Biochemist: The antibody Fv covers a largely helical surface of a bacterial XRE family transcriptional regulator, along with adjoining loops.

Target sequence: MNEPLTEHLLSELVNSPDPKAFVESRTFDAPTLTEYLNRLLQDRGMKYKEVARAADLDETYAWYIFAGRRNPTRNKLLQIAFGMRLTVQETQRLLQAGGISRLYPKNRRDAIIIYSLQKGATLLQAEGELYGFGEQTIIEN

Starting design: VH: EVQLVESGGGLVQPGRSLKLSCLASGSSISDFQLKWIRQAPGKGLEWVASIFPSSDKIYYADTVKGRFTISRDNARNTLYLQMTSLRSEDTALYYCAAYGFGRKGRLKGFWGPGTVVTVSS VL: EIVLTQSPTTMAASPGEKVTLNCLASSSIYMITWYQQKSGASPKLWIYGTSRLASGVPNRFSGSGSGTSYSLAISSMEAEDVATYYCLHNSRYGLQTFGAGTKLELK

Structural biologist: Structures and binding effects here are computed, not measured, and may be mistaken. Numbering runs sequentially along each chain. Binder residues are marked heavy-chain or light-chain; unmarked ones are the target's. Each variant builds on, and is compared with, the best design so far, the incumbent.

Biochemist: Light-chain Asn90, in CDR-L3, packs against target Gly132. Is N90D worth keeping?

Structural biologist: No, predicted binding declines sharply, and no reliable pose emerges. A negative charge is probably unwelcome against this already acidic helix.

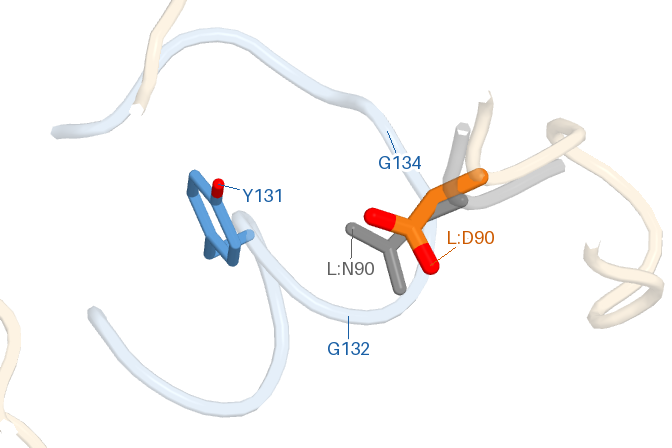
Light-chain N90D near Tyr131, Gly132 and Gly134, with the old side chain gray, the new one orange and target residues blue. Only one of the repeated predictions is pictured each time, with dashes for its possible hydrogen bonds; some don't hold up in repeat predictions, and the text doesn't count them.

Biochemist: Light-chain Tyr30, in CDR-L1, grazes target Gly134 and Glu135. Which way does Y30K move binding?

Structural biologist: Upward, in the prediction, so it becomes the incumbent. The lysine forms a salt bridge with Glu135, and light-chain Met31 gains packing on Glu135 and Gln136. Complementary charge likely explains the gain.

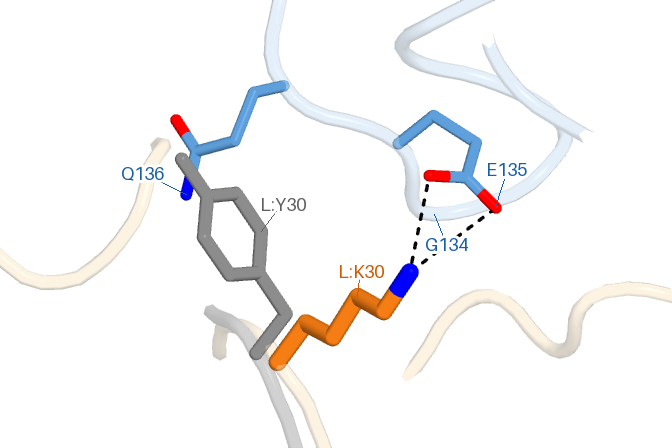
Light-chain Y30K near Gly134, Glu135 and Gln136.

Biochemist: Heavy-chain Tyr59, in CDR-H2, rests on target Phe133. Do we lose affinity with Y59V?

Structural biologist: No, predicted affinity holds, though the incumbent stays. Valine makes no lasting contact, and heavy-chain Lys57 loses its salt bridge to Glu129. New contacts from heavy-chain Pro53 and Ser54 may compensate.

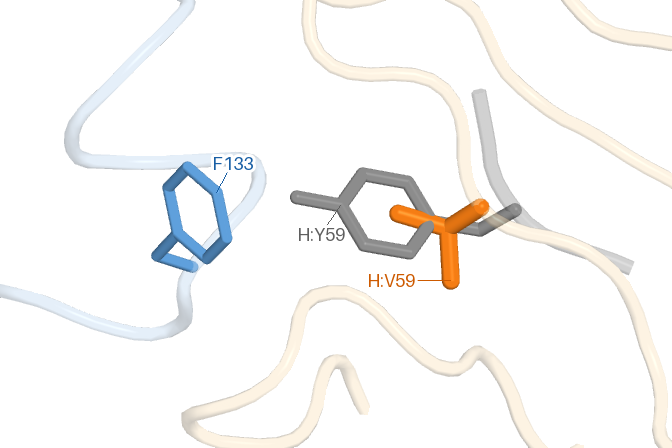
Heavy-chain Y59V near Phe133.

Biochemist: In CDR-H3, heavy-chain Phe101 lies against target Glu127, Gly128, Tyr131 and Thr137, while heavy-chain Arg103 engages Asp56 and the Arg53 backbone. Light-chain Met31 contacts Tyr131, Glu135 and Gln136. Are heavy-chain F101W and R103P with light-chain M31F harmful or helpful?

Structural biologist: Very harmful, as modelled, leaving no trustworthy pose. Tryptophan could crowd the helix or proline distort the loop, but the effects cannot be separated.

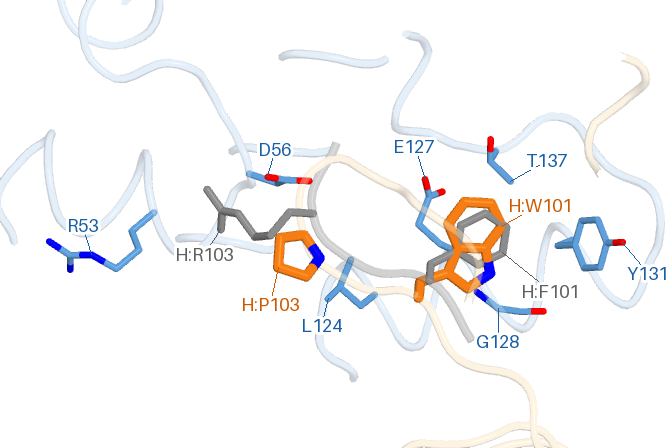
Heavy-chain F101W and R103P near Arg53, Asp56, Glu127 and Tyr131.

Biochemist: Heavy-chain Phe52 covers target Glu129, Gly132 and Phe133. Light-chain Arg52 brushes the target's tail, and light-chain Arg92 packs and hydrogen-bonds with Arg108. How does heavy-chain F52L with light-chain R52K and R92S change affinity?

Structural biologist: It is predicted to lower it greatly. Lysine gains hydrogen bonds to Thr137 and Ile139, but leucine leaves Glu129 and serine keeps only the backbone bond. Heavy-chain Tyr59 also leaves Phe133, and light-chain Thr33 loses its bond to Tyr131. These losses may outweigh the gains.

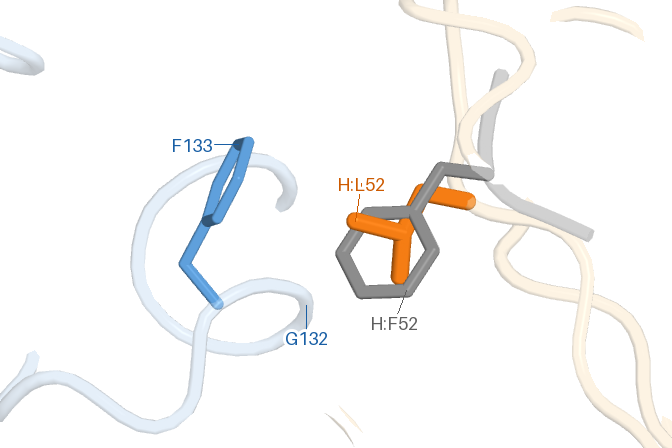
Heavy-chain F52L near Gly132 and Phe133, with the old binder laid onto the new pose.

Biochemist: Like heavy-chain Phe101, heavy-chain Leu107 packs on target Tyr131, which light-chain Thr33 hydrogen-bonds. Would heavy-chain F101V and L107I with light-chain T33S hold more firmly?

Structural biologist: No, far less firmly, by prediction. Isoleucine keeps its contact, but valine reaches only Glu127 and serine scarcely meets Tyr131. Together they probably leave that ring poorly enclosed.

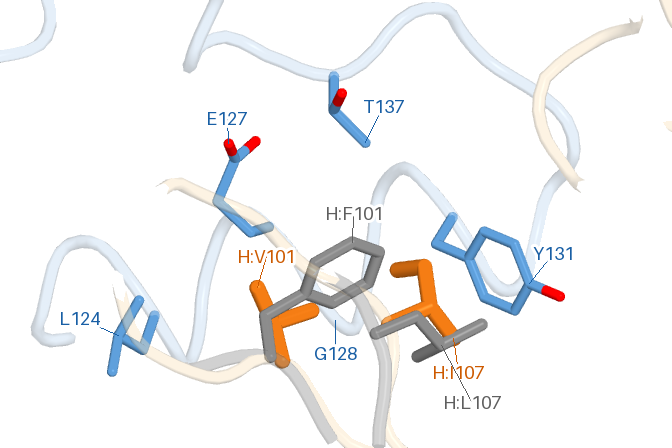
Heavy-chain F101V and L107I near Glu127, Gly128, Tyr131 and Thr137.

Biochemist: Is heavy-chain F52L alone worth adopting, replacing the ring over Glu129, Gly132 and Phe133?

Structural biologist: No, computed binding drops steeply. Leucine retains Glu129 and Phe133 but loses Gly132, and the heavy-chain Lys57 salt bridge goes. Glycine leaves a flat patch on a helix, which a ring likely covers better.

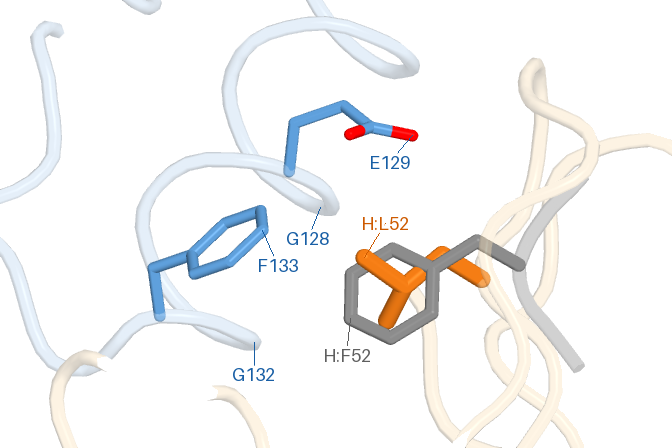
Heavy-chain F52L near Gly128, Glu129, Gly132 and Phe133.

Biochemist: Heavy-chain Asp31 hydrogen-bonds to target Gln125, light-chain framework Tyr48 skims Tyr131, and light-chain Gly49 has no stable contact in the incumbent. Where does heavy-chain D31G with light-chain Y48K and G49T take binding?

Structural biologist: Downward, in the model. Threonine packs on Tyr131 and bonds to Glu140, but lysine makes only glancing contact and glycine gives up Gln125. That lost bond may contribute.

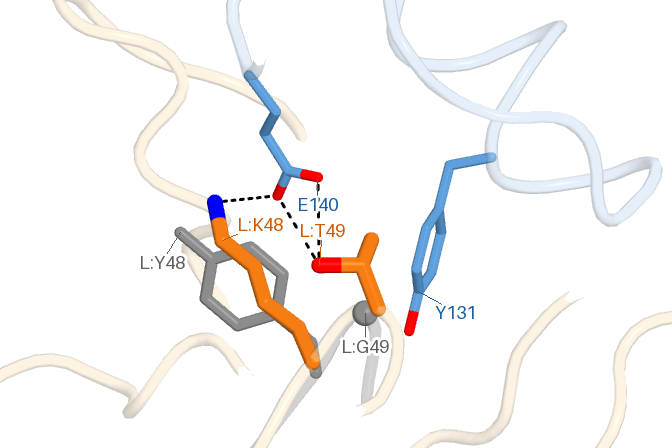
Light-chain G49T and Y48K near Tyr131 and Glu140.

Biochemist: Heavy-chain Phe101 sits on the target helix, light-chain Arg92 meets Arg108, and light-chain Gly94 grazes Gly132 and Phe133. Does heavy-chain F101L with light-chain R92G and G94A cost affinity?

Structural biologist: Yes, predicted affinity falls heavily. With no dependable pose, contacts cannot explain it, though losing the ring is one suspect.

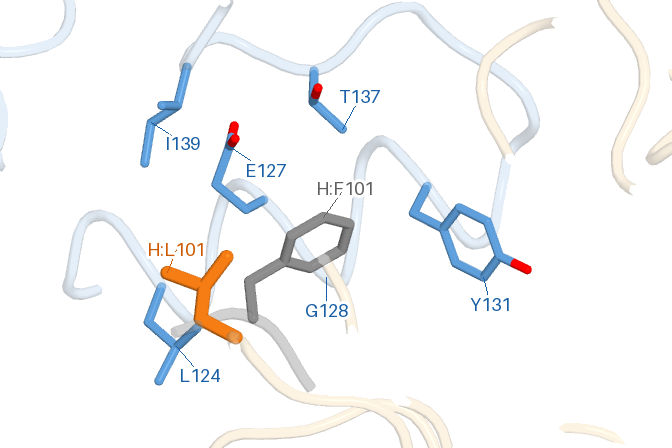
Heavy-chain F101L near Glu127, Gly128, Tyr131 and Thr137.

Biochemist: Light-chain Tyr93 lightly touches target Phe133. Starting from those same contacts, does heavy-chain F101Y with light-chain R92H and Y93R help or harm?

Structural biologist: It is predicted to harm. Tyrosine loses Gly128, histidine packs on Arg108 without the backbone bond, and the new arginine remains peripheral. The added hydroxyl may shift the ring, but no substitution is isolated.

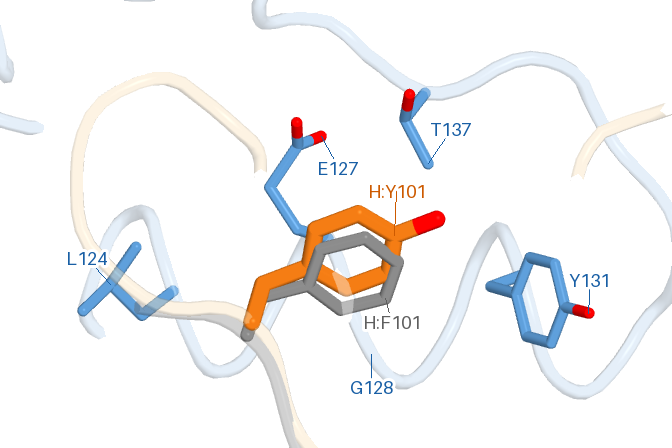
Heavy-chain F101Y near Glu127, Gly128, Tyr131 and Thr137.

Biochemist: Light-chain Ser91 just brushes target Gly132, Phe133 and Gly134. What does S91I do to affinity?

Structural biologist: It probably lowers it, according to the model. Isoleucine merely grazes Arg108, and light-chain Arg92 loses its backbone bond there. A branched, hydrophobic side chain may disturb CDR-L3.

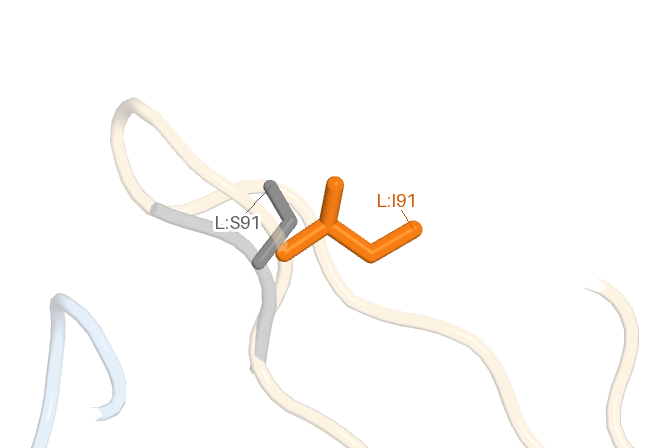
Close-up of light-chain S91I.

Biochemist: Would light-chain S91N, at that same lightly touching serine, grip more firmly?

Structural biologist: No, the predicted grip is about the same, and the incumbent stays. Asparagine keeps the faint contacts, though light-chain Met31 leaves Gln136. Small polar residues seem to fit here.

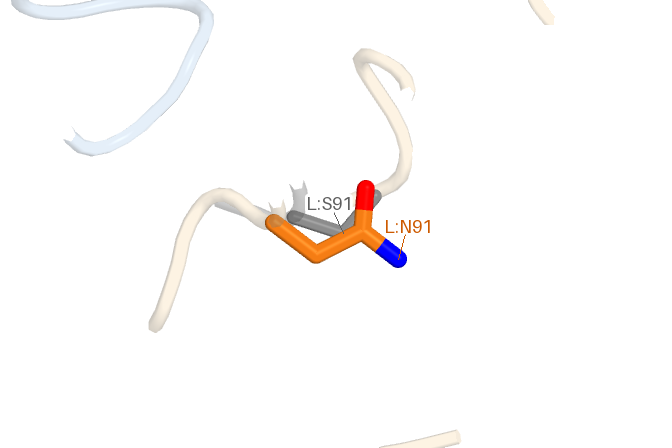
Close-up of light-chain S91N.

Biochemist: Heavy-chain Pro53, in CDR-H2, has no persistent target contact. Is P53S worth keeping?

Structural biologist: Yes, predicted binding improves, making this the incumbent. Serine hardly touches Glu129, but heavy-chain Ser54 now packs and forms a backbone bond there, and heavy-chain Gln33 reaches Gly128. Heavy-chain Lys57 loses Glu129 and Phe133. Removing proline probably lets the loop settle against the helix.

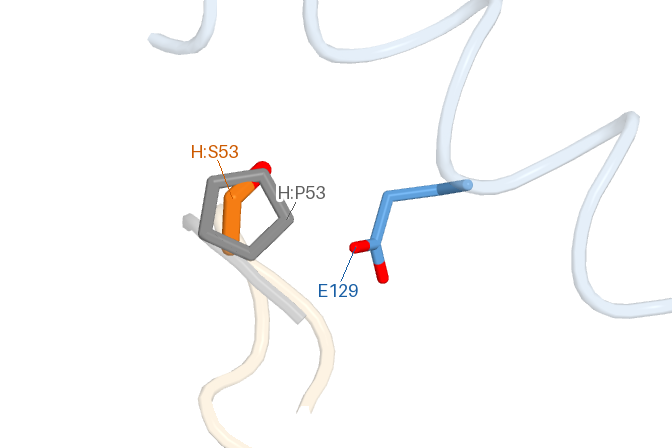
Heavy-chain P53S near Glu129.

Biochemist: Heavy-chain Gly102 skims target Asp56 and Leu124. Light-chain Met31 packs on Glu135 and Gln136, while light-chain Asn90 contacts Gly132 and bonds to the Tyr131 backbone. Which way does heavy-chain G102T with light-chain M31F and N90H move binding?

Structural biologist: Upward, as computed, and all three enter the incumbent. Phenylalanine covers Tyr131, Gly134 and Glu135, histidine covers Tyr131 and Gly132, and threonine only brushes Leu124. Heavy-chain Gln33, Ser53 and Arg103 gain hydrogen bonds. The rings may enclose Tyr131 better, though no substitution earns individual credit. M31F, present in an earlier losing variant, is evidently tolerated in this combination.

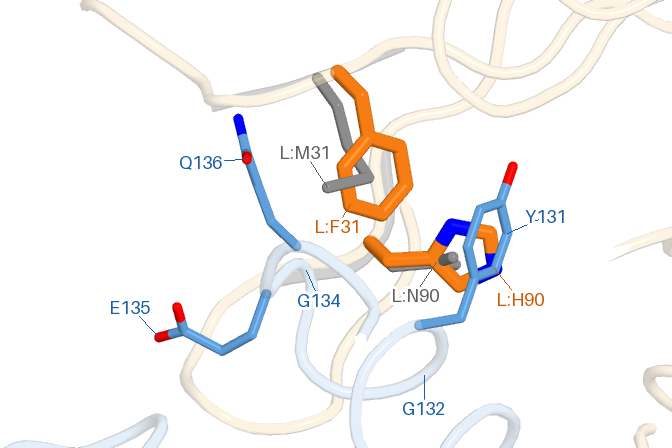
Light-chain M31F and N90H near Tyr131, Gly132, Gly134 and Glu135.

Biochemist: Light-chain Arg92 now bonds through its backbone to target Arg108 and Phe133. Do we lose affinity with R92S alone?

Structural biologist: No, modelled affinity is kept, without displacing the incumbent. Serine packs on Arg108 and loses those bonds, suggesting they contribute little.

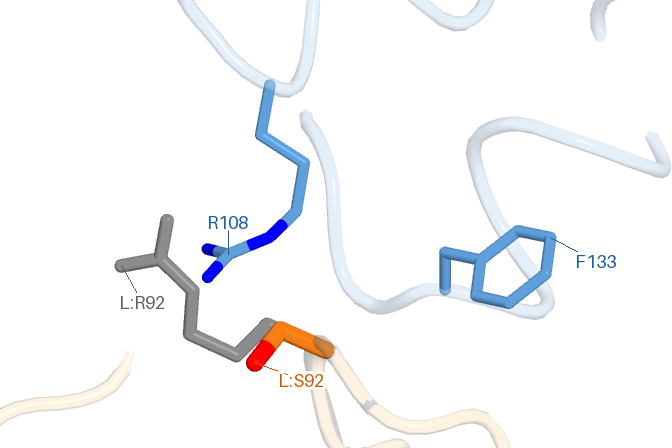
Light-chain R92S near Arg108 and Phe133.

Biochemist: Heavy-chain Arg103 forms a salt bridge with target Asp56 and bonds to the Arg53 backbone. Is R103Q harmful or helpful?

Structural biologist: Neither, by prediction, so arginine stays. Glutamine only grazes Asp56 and Leu124, while heavy-chain Tyr99 gains a bond to the Gly132 backbone. That may compensate, or the bridge may be worth little.

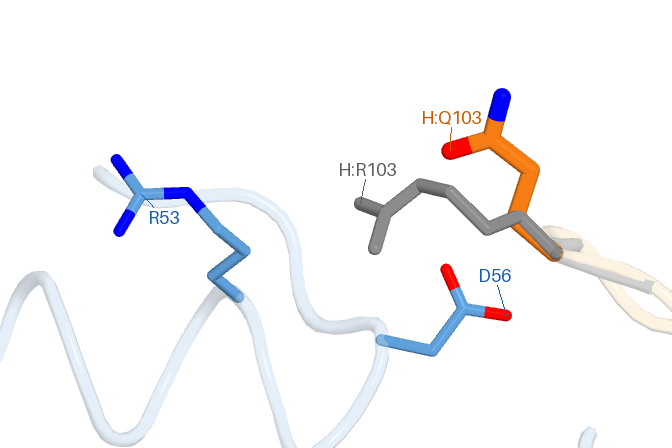
Heavy-chain R103Q near Arg53 and Asp56.

Biochemist: Heavy-chain Ser54 packs on target Glu129 and bonds to it through its backbone. How does S54P change affinity?

Structural biologist: Predicted affinity is essentially unchanged, so serine stays. Proline packs on Ala121, Gln125 and Glu129, and heavy-chain Tyr99 gains hydrogen bonds, while heavy-chain Gln33 and Ser53 lose theirs. The exchanges apparently balance.

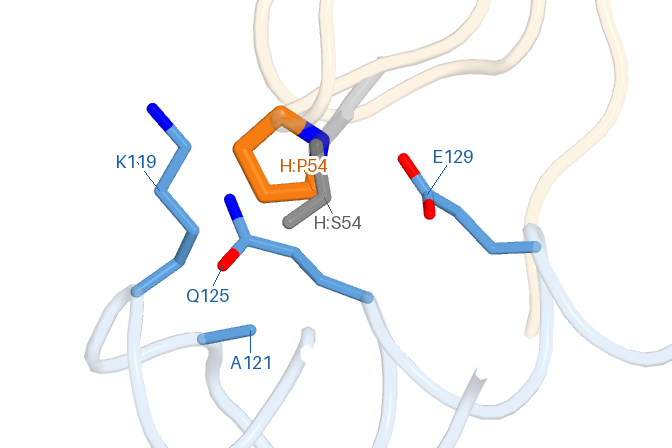
Heavy-chain S54P near Lys119, Ala121, Gln125 and Glu129.

Biochemist: Which design is best overall?

Structural biologist: The one carrying heavy-chain P53S and G102T with light-chain Y30K, M31F and N90H. It has a confidently modelled interface and is predicted to bind far better than the start.

Final design: VH: EVQLVESGGGLVQPGRSLKLSCLASGSSISDFQLKWIRQAPGKGLEWVASIFSSSDKIYYADTVKGRFTISRDNARNTLYLQMTSLRSEDTALYYCAAYGFTRKGRLKGFWGPGTVVTVSS VL: EIVLTQSPTTMAASPGEKVTLNCLASSSIKFITWYQQKSGASPKLWIYGTSRLASGVPNRFSGSGSGTSYSLAISSMEAEDVATYYCLHHSRYGLQTFGAGTKLELK

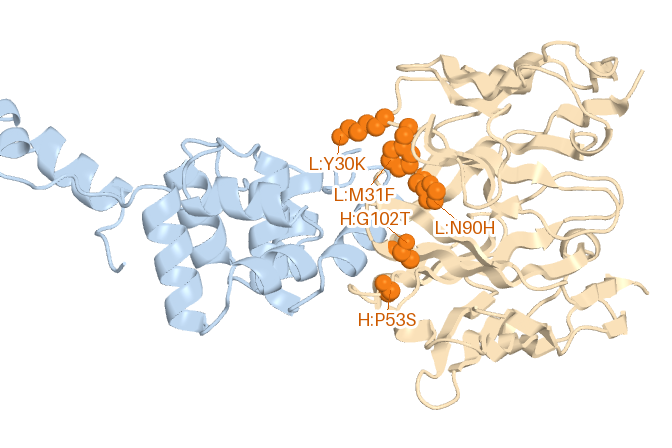
The final complex, with the target pale blue, the binder pale orange and side chains that differ from the start as orange spheres.

Biochemist: What does this target want from a binder?

Structural biologist: The predictions favor rings around target Gly128, Tyr131, Gly132 and Phe133. Heavy-chain Phe52 has the clearest support. Heavy-chain Phe101, light-chain Phe31 and light-chain His90 also appear suitable, although those choices were only examined in combinations. Target Glu135 favors a positive partner at light-chain 30, and Glu129 favors hydrogen bonds from CDR-H2, with serine at heavy-chain 53.

Heavy-chain 54, 59 and 103 and light-chain 92 tolerate the single substitutions tried. The predictions disfavor aspartate at light-chain 90, isoleucine at light-chain 91 and leucine at heavy-chain 52, and every variant replacing heavy-chain Phe101 is predicted to bind worse.